# Side-chain swaps in a minibinder for an EF-hand protein

The target is an EF-hand domain-containing protein from Mesangiospermae.

Target sequence: MEINKLSQYESVFNHFDKNGDGKISPPELQQCVEAIGGTLSDEDAEEAVRIMDSDGDGLLGLDDFVRFLEEGKEEEKVNDLREAFKIYEMDGSGCITPKSLKRTLSRLGESRTIDECQVMISYFDLNRDGVLSFDEFKVMML

Starting binder: DEPRLFWKLLAYAILEEEAERRGGSDRRKRLRRRLLATIYQELAFVAAREEGELGEYFDFFERYFARRARRRGDDRSLRRFRRFFREFLRQ

Folding the sequences together gives this model.
Amino acid sequence: MEINKLSQYESVFNHFDKNGDGKISPPELQQCVEAIGGTLSDEDAEEAVRIMDSDGDGLLGLDDFVRFLEEGKEEEKVNDLREAFKIYEMDGSGCITPKSLKRTLSRLGESRTIDECQVMISYFDLNRDGVLSFDEFKVMML
Amino acid sequence: DEPRLFWKLLAYAILEEEAERRGGSDRRKRLRRRLLATIYQELAFVAAREEGELGEYFDFFERYFARRARRRGDDRSLRRFRRFFREFLRQ
């Protein structure tokens, strides 16, 4: 069951708000970014907070965090999905196939069999043709 | 919806990996993508806890971060993931 977006954002915010004071510092924001293996320099973290911080206290409140995540138009979100889809379908097929998914997972260092990739695809393969079209991928991601 | 959350996490991990490889991405866009991925990671662990599959999720992400650490010669992300998981278990 999916919680509404506000509740989801608040949960993550509170996880990184170690002091429980309702604010995230630049080092805490840096930790958020690095949770998935990304990097954010000290300077970039300071700048990011400065950009998002509406009251100028050098800290990031929940409202600022939510506003930043919701910033951007629906088309920008679809463009992200199209960019990711292109990486998955590098074989020129126009679809995510078990073979192309296996290759993509190998890039991330994860070894999966074709059968395992077939299962991953089957969860969202609406027309049961064994692959994911962009439309099916988009539905899954939204 | 655990399969959906996994696909979301994979998509954002791929986008981040490509941006690191190629450069030139909008800093605000990359930051937003990274924060969204963090949200999906937390939600995936909550869903896995509800379903009794928490060990499987831990093993998957630990392998992912371990492989990144070997490729990059830098285990900071692996250490952060392990800390995240320990703290998650305390909740």
């Amino acid at each position: 069951m999916e919680i509404n977006k506000l509740s989801q954002y608040e949960s993550v915010f509170n996880h990184f708000d170690k002091n429980g004071d309702g604010k995230i510092s630049p080092p805490e924001l840096q930790q958020c970014v690095e949770a998935i293996g990304g990097t954010l320099s000290d300077e970039d973290a300071e700048e990011a907070v400065r950009i998002m911080d509406s009251d100028g206290d050098g800290l990031l409140g929940l409202d600022d965090f939510v506003r930043f995540l919701e910033e951007g138009k629906e088309e920008e979100k679809v463009n992200d999905l199209r960019e990711a889809f292109k990486i998955y379908e590098m074989d020129g097929s126009g679809c995510i196939t078990p073979k192309s998914l296996k290759r993509t997972l190998s890039r991330l260092g994860e070894s999966r069999t074709i059968d395992e990739c077939q299962v991953m695809i089957s969860y969202f393969d609406l027309n049961r043709d064994g692959v994911l079209s962009f439309d099916e991928f988009k539905v899954m991601m939204l | 919806d655990e399969p959906r959350l996994f696909w979301k996490l994979l998509a954002y991990a791929i986008l981040e990996e490509e941006a690191e490889r190629r450069g030139g991405s909008d800093r605000r866009k990359r930051l937003r993508r990274r924060l969204l991925a963090t949200i999906y990671q937390e939600l995936a662990f909550v869903a896995a806890r509800e379903e009794g599959e928490l060990g499987e999720y831990f093993d998957f992400f630990e392998r992912y971060f371990a492989r990144r650490a070997r490729r990059r010669g830098d285990d900071r992300s692996l250490r952060r993931f392990r800390r995240f998981f320990r703290e998650f278990l305390r909740q």

Every structure and binding outcome here comes from computed predictions of the interface, not from measurement.

## Leu31 to Gln, Arg34 to Phe

Binder Leu31 rests on target Ala48 and Phe68, while Arg34 contacts Val33 and hydrogen-bonds to the Thr39 backbone. With both swaps in place, the mutant is predicted to match the starting design, which is kept. Gln31 hydrogen-bonds to target Asp44 and Phe34 lies against Val33 and Gly38, perhaps offsetting what is lost.

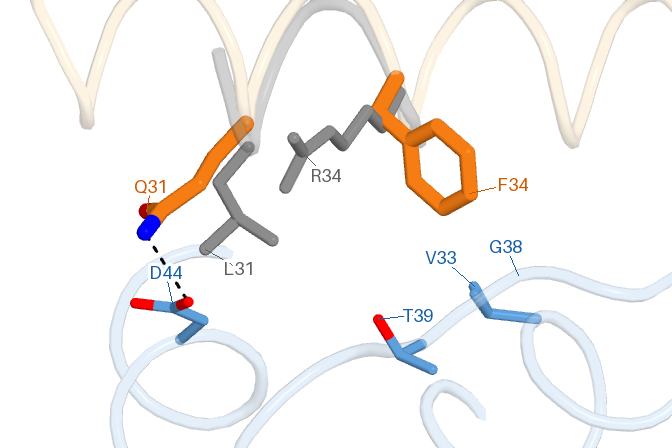
Leu31 to Gln and Arg34 to Phe near target Val33, Thr39 and Asp44, with old side chains overlaid in gray, new ones orange and target residues blue. Only one of the repeated predictions is pictured each time, with dashes for its possible hydrogen bonds; the text goes by what most predictions agree on, which may be fewer bonds.

## Trp7 to Tyr, Thr38 to Asp

Binder Trp7 fills a hydrophobic pocket including target Tyr88, Leu101, Met120 and Phe124; Thr38 touches target Phe16 and bonds to the Cys32 backbone. Predicted binding is severely impaired. No reliable pose emerges, so neither a smaller ring nor a charge in nonpolar surroundings can be singled out.

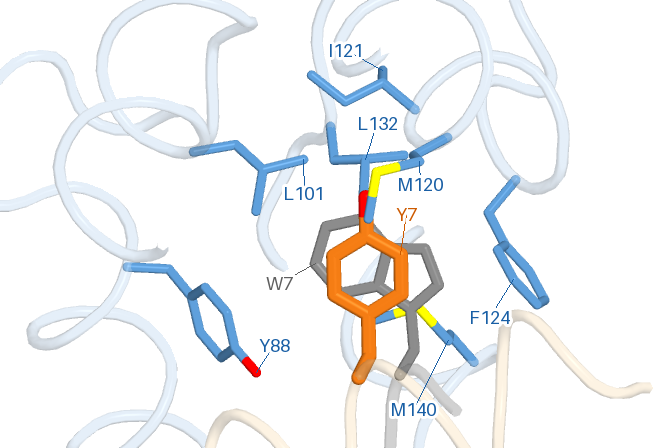
Trp7 to Tyr among target Tyr88, Met120 and Phe124.

## Lys8 to Tyr, Ala13 to Leu

Binder Lys8 contacts target Met141, and Ala13 contacts target Leu108. The prediction is greatly enhanced binding, making this the best design so far. Tyr8 adds a hydrogen bond to the Met141 backbone, and Leu13 offers Leu108 more nonpolar surface. Either could contribute.

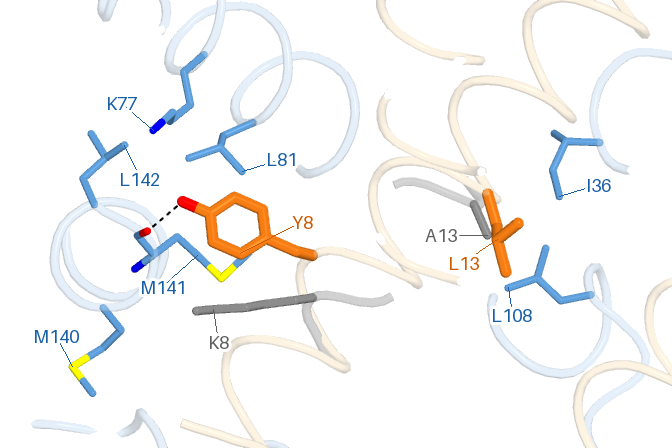
Lys8 to Tyr and Ala13 to Leu near target Met141 and Leu108.

## Leu31 to Ser

Binder Leu31 now lies against target Asp44, Glu47 and Ile51. The mutant is predicted to match the best design so far, which stands. Ser31 hydrogen-bonds to Asp44, suggesting that this partly acidic patch accepts polar contact in place of packing.

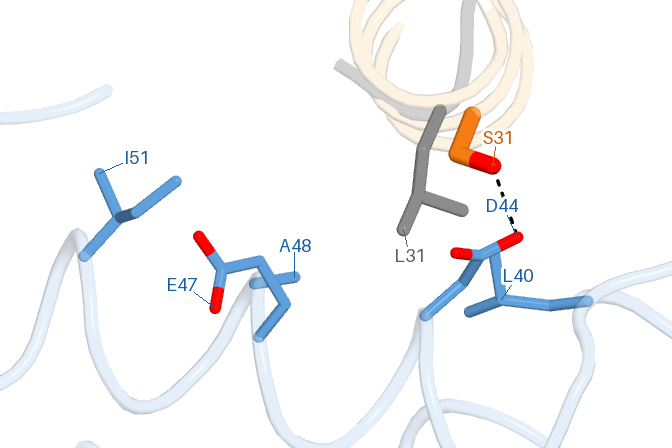
Leu31 to Ser near target Asp44, Glu47 and Ile51.

## Arg27 to Glu, Thr38 to Val, Phe84 to Met

Binder Arg27 forms a salt bridge with target Asp44, Thr38 touches Val33 and Ile36, and Phe84 meets His15. Modelled binding is badly impaired, with no dependable pose. Repulsion between Glu27 and target Asp44 is plausible, but the swaps cannot be separated.

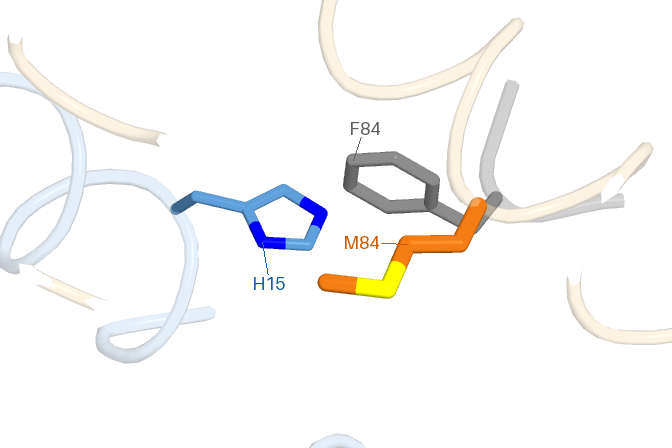
Phe84 to Met near target His15, overlaid on the earlier pose.

## Glu17 to Arg, Arg27 to Phe

Binder Glu17 grazes target Leu108, and Arg27 pairs with target Asp44. The prediction is sharply reduced binding. Arg17 bonds to the target's Arg107 backbone, while Phe27 takes over Asp44, Glu47 and Ile51 from binder Leu31. The lost salt bridge or the positive charge near Arg107 may outweigh these new contacts.

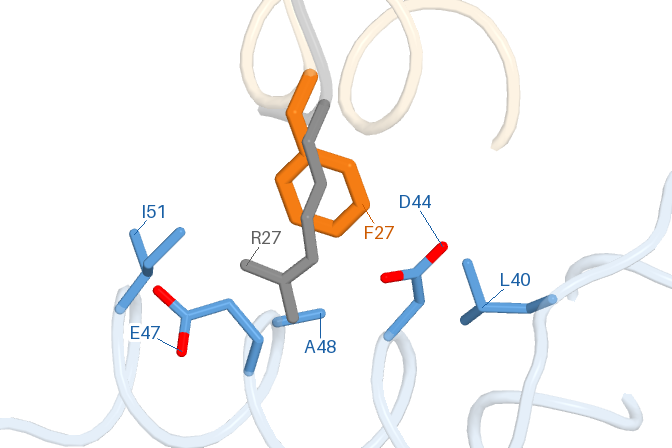
Arg27 to Phe near target Asp44, Glu47 and Ile51, with the old binder overlaid.

## Arg4 to Tyr, Trp7 to Ile, Glu17 to Asn

Binder Arg4 bonds to the target's Met141 backbone near the like-charged Lys5, Trp7 fills its pocket, and Glu17 brushes Leu108. The mutant is predicted to fall far below the best design so far. Asn17 rests on target Leu108, Tyr4 loses the hydrogen bond, and Ile7 reaches only Phe124 and Phe137. The underfilled pocket is a likely contributor.

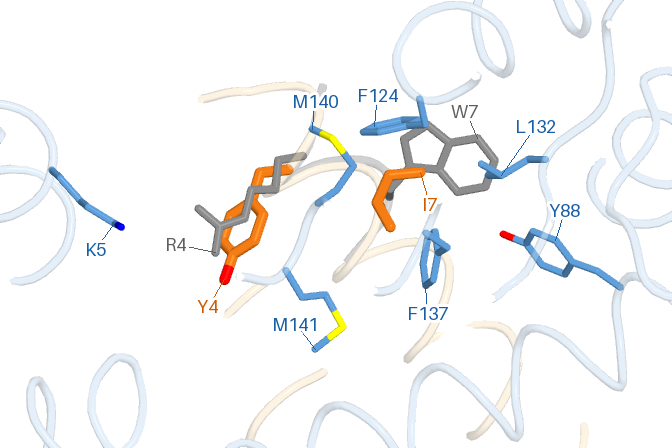
Trp7 to Ile and Arg4 to Tyr near target Phe124, Phe137 and Met141.

## Trp7 to Val, Thr38 to Ile

Binder Trp7 reaches from target Tyr88 to Phe137, and Thr38 sits against Val33 and Ile36. Computed binding is heavily impaired, and no trustworthy pose results. Valine is probably too small for the pocket, though Ile38 could also be responsible.

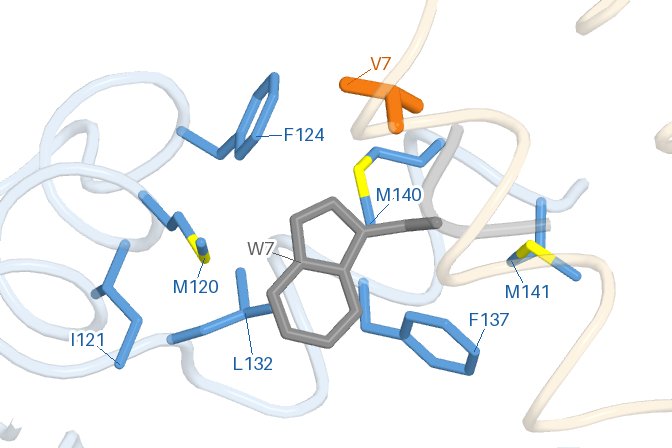
Trp7 to Val near target Met120, Phe124 and Phe137.

## Leu35 to Lys

Binder Leu35 nestles among target Leu29, Ala48, Met52 and Phe68. The swap is predicted to reduce binding greatly. Lys35 loses Phe68 but keeps the other neighbors. Burying a charge costs it favorable interactions with water, and these nonpolar residues probably offer little in return.

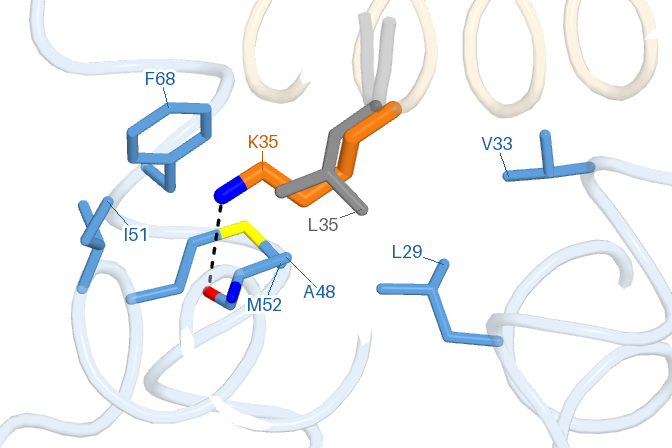
Leu35 to Lys among target Leu29, Met52 and Phe68.

## Glu50 to Ile, Tyr64 to Glu, Arg68 to Phe

Binder Glu50 hydrogen-bonds to target Gln8, Tyr64 covers Leu108, and Arg68 has no lasting partner. The mutant is predicted to underperform the best design so far. Ile50 loses the bond, Glu64 sits near the target's negative Glu110, and Phe68 only skims Ile36 and Gly37. Both the lost bond and repulsion may matter.

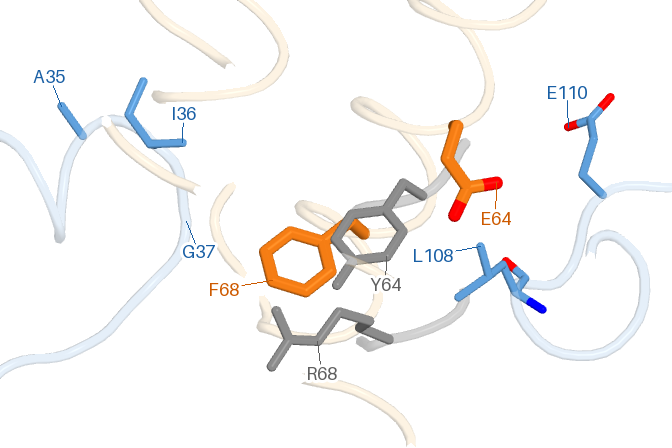
Tyr64 to Glu and Arg68 to Phe near target Leu108, Glu110 and Ile36.

## Tyr8 to Lys, Leu31 to Val, Ser77 to Gly

Binder Tyr8 contacts and bonds to target Met141, Leu31 touches Asp44, Glu47 and Ile51, and Ser77 makes no consistent contact. Predicted binding is improved, so this becomes the best design so far. Lys8 still touches target Met141, Val31 adds Ala48, and Gly77 grazes Gly37. No single swap can be credited, but Tyr8 seems dispensable, hinting that Leu13 matters more in the earlier gain.

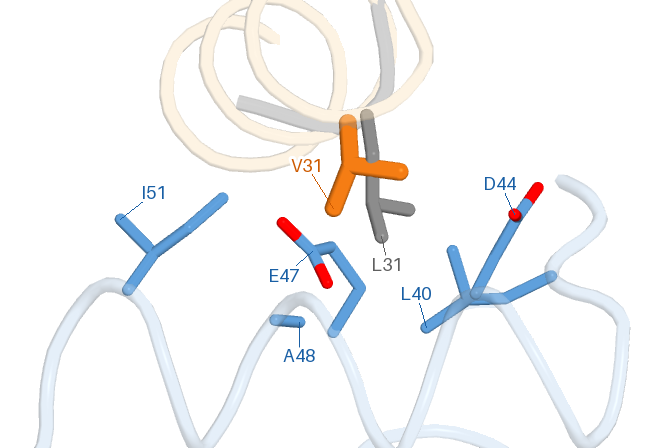
Leu31 to Val near target Asp44, Ala48 and Ile51.

## Glu42 to Leu, Phe65 to Trp

Binder Glu42 lies against target Val12, Phe16 and Ile36 and hydrogen-bonds to His15; Phe65 rests on target Gly37. The prediction is much weaker binding. The pose shifts, Trp65 meets target Ile36, and Leu42 has no steady partner. The larger ring may push the binder out of position.

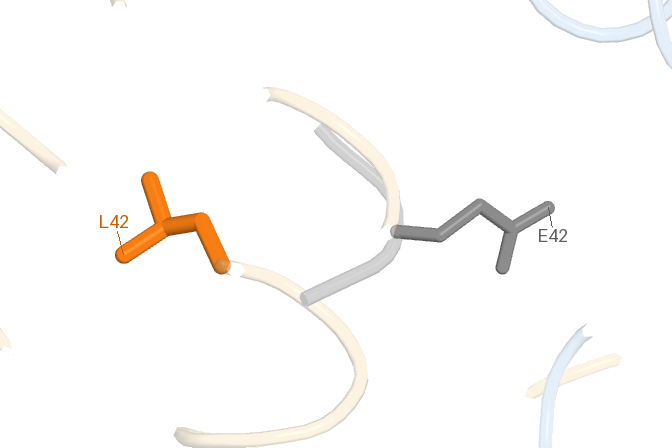
Glu42 to Leu with the old binder overlaid and no target residue near enough to draw.

## Gln41 to Val, Tyr64 to Phe

Binder Gln41 touches target Ile36 and bonds to its backbone, while Tyr64 covers Leu108. The mutant is predicted to match the best design so far, which is retained. Val41 and Phe64 keep the same partners, suggesting that packing matters more here than the polar groups.

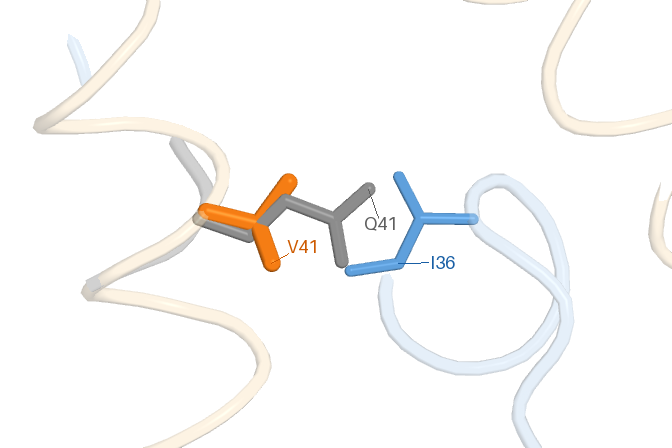
Gln41 to Val beside target Ile36.

## Phe60 to Tyr

Binder Phe60 leans on target Glu110. Modelled binding is impaired. Tyr60 keeps that contact while others rearrange, including a backbone bond from binder Arg67 that moves from target Arg107 to Gly109. The contacts do not clearly explain the decline.

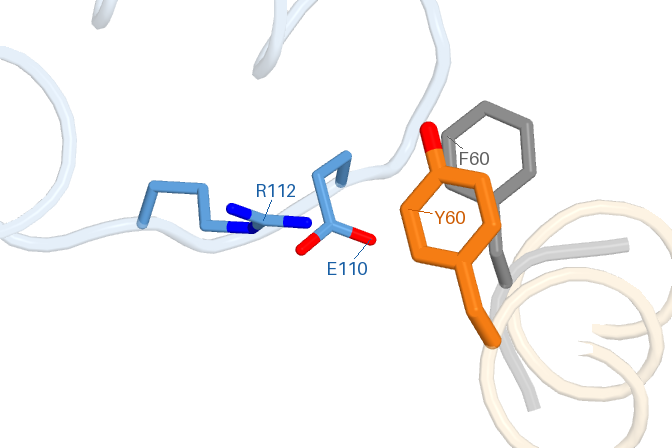
Phe60 to Tyr near target Glu110 and Arg112.

## Glu42 to Leu

Binder Glu42 bonds to target His15 amid the nonpolar Val12, Phe16 and Ile36. The prediction is enhanced binding, and this becomes the best design so far. Leu42 packs against the same residues, probably suiting this oily patch better than a carboxylate does. This implicates Trp65, alone or combined with Leu42, in the earlier loss.

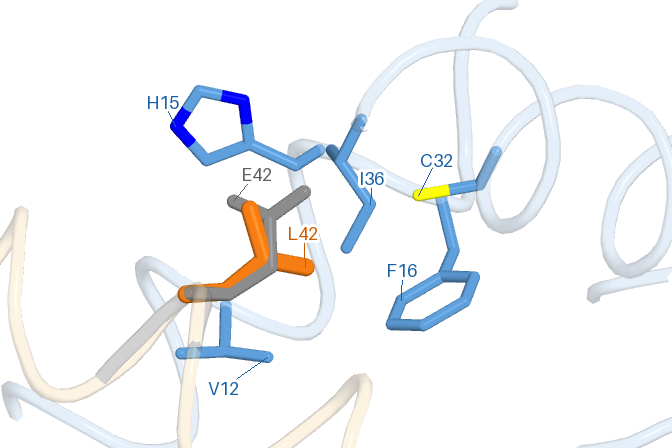
Glu42 to Leu among target Val12, His15, Phe16 and Ile36.

## Arg27 to Gln, Arg34 to Tyr, Leu42 to Ile

Binder Arg27 forms salt bridges with target Glu43 and Asp44, Arg34 brushes Val33 and the following loop, and Leu42 occupies the Phe16 patch. The mutant is predicted to trail the best design so far by a wide margin. In a shifted pose, Gln27 and Tyr34 bond to target Asp80, and Ile42 loses steady contact. Lost charge pairing or isoleucine's different branching may contribute.

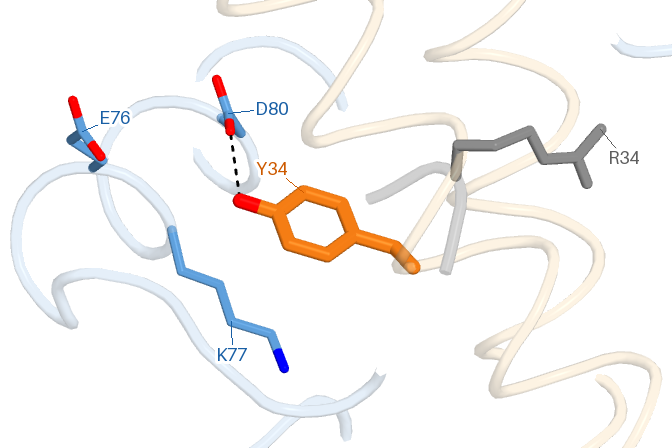
Arg34 to Tyr near target Lys77 and Asp80, with the old binder overlaid.

## Leu10 to Ile

Binder Leu10 contacts target Leu105. Predicted binding is preserved, and Leu10 stays. Ile10 touches target Leu105 and Leu108, so this spot seems to accept either shape.

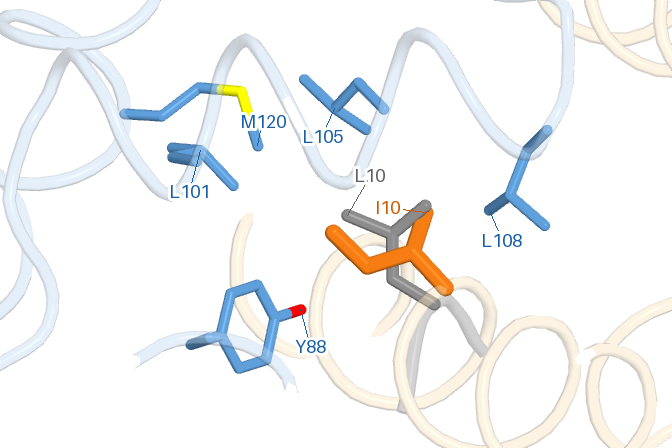
Leu10 to Ile near target Leu105 and Leu108.

## Leu35 to Arg, Arg63 to Ser, Phe84 to Tyr

Binder Leu35 fills the pocket by target Phe68, Arg63 pairs with Glu110, and Phe84 touches Ile36. The prediction is greatly reduced binding, with no reliable pose. Arg35 probably buries a charge as Lys35 does, though the other swaps may add to the loss.

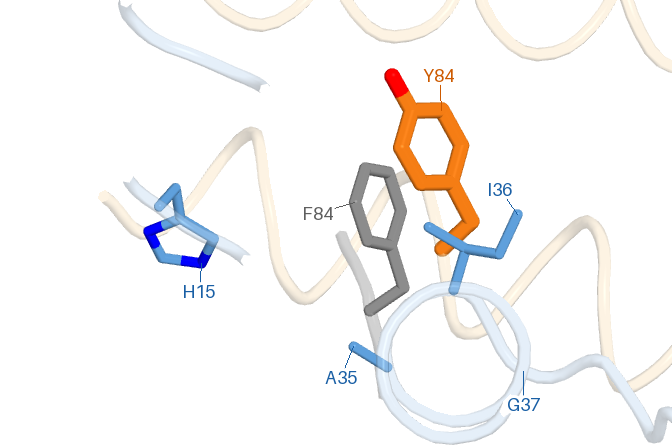
Phe84 to Tyr near target His15 and Ile36.

## What the predictions favor

The best design overall carries Ala13 to Leu, Leu31 to Val, Glu42 to Leu and Ser77 to Gly. It is predicted to bind far better than the start, with a confidently modelled interface.

Final binder: DEPRLFWKLLAYLILEEEAERRGGSDRRKRVRRRLLATIYQLLAFVAAREEGELGEYFDFFERYFARRARRRGDDRGLRRFRRFFREFLRQ

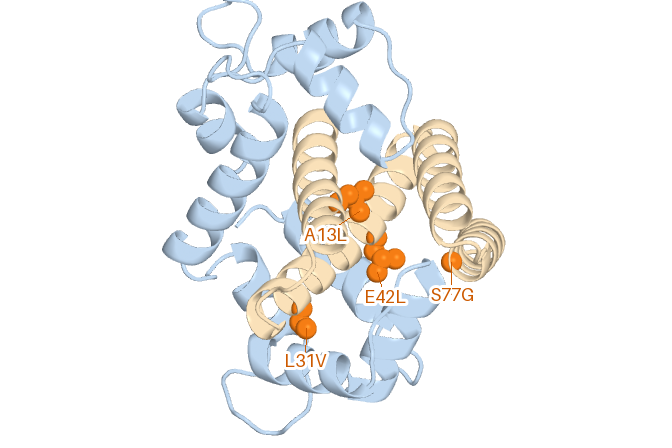
The final complex, with target pale blue, binder pale orange and side chains changed from the start as orange spheres.

The predictions favor hydrophobic anchors on the binder's first two helices. Trp7 fills the target pocket around Tyr88 and Phe124, Leu13 covers Leu108, Leu35 sits by Met52 and Phe68, and Leu42 meets Val12 and Phe16. Single swaps support leucine at 35 and 42; the evidence for 7 and 13 comes from combined swaps.

Around these anchors, complementary charges appear useful: binder Arg27 faces target Glu43 and Asp44, Arg32 and Arg33 face Asp80, Glu17 and Glu18 face Arg107, and Arg63 faces Glu110. Binder positions 8, 10, 31 and 41 allow some variety, and 64 accepts Tyr or Phe.

The predictions argue against a positive charge at 35, Tyr at 60 and Trp at 65 alongside Leu42. Replacing Trp7, Arg27 or Thr38 also looks risky: every such mutant loses much of its predicted binding, although each carries other swaps too.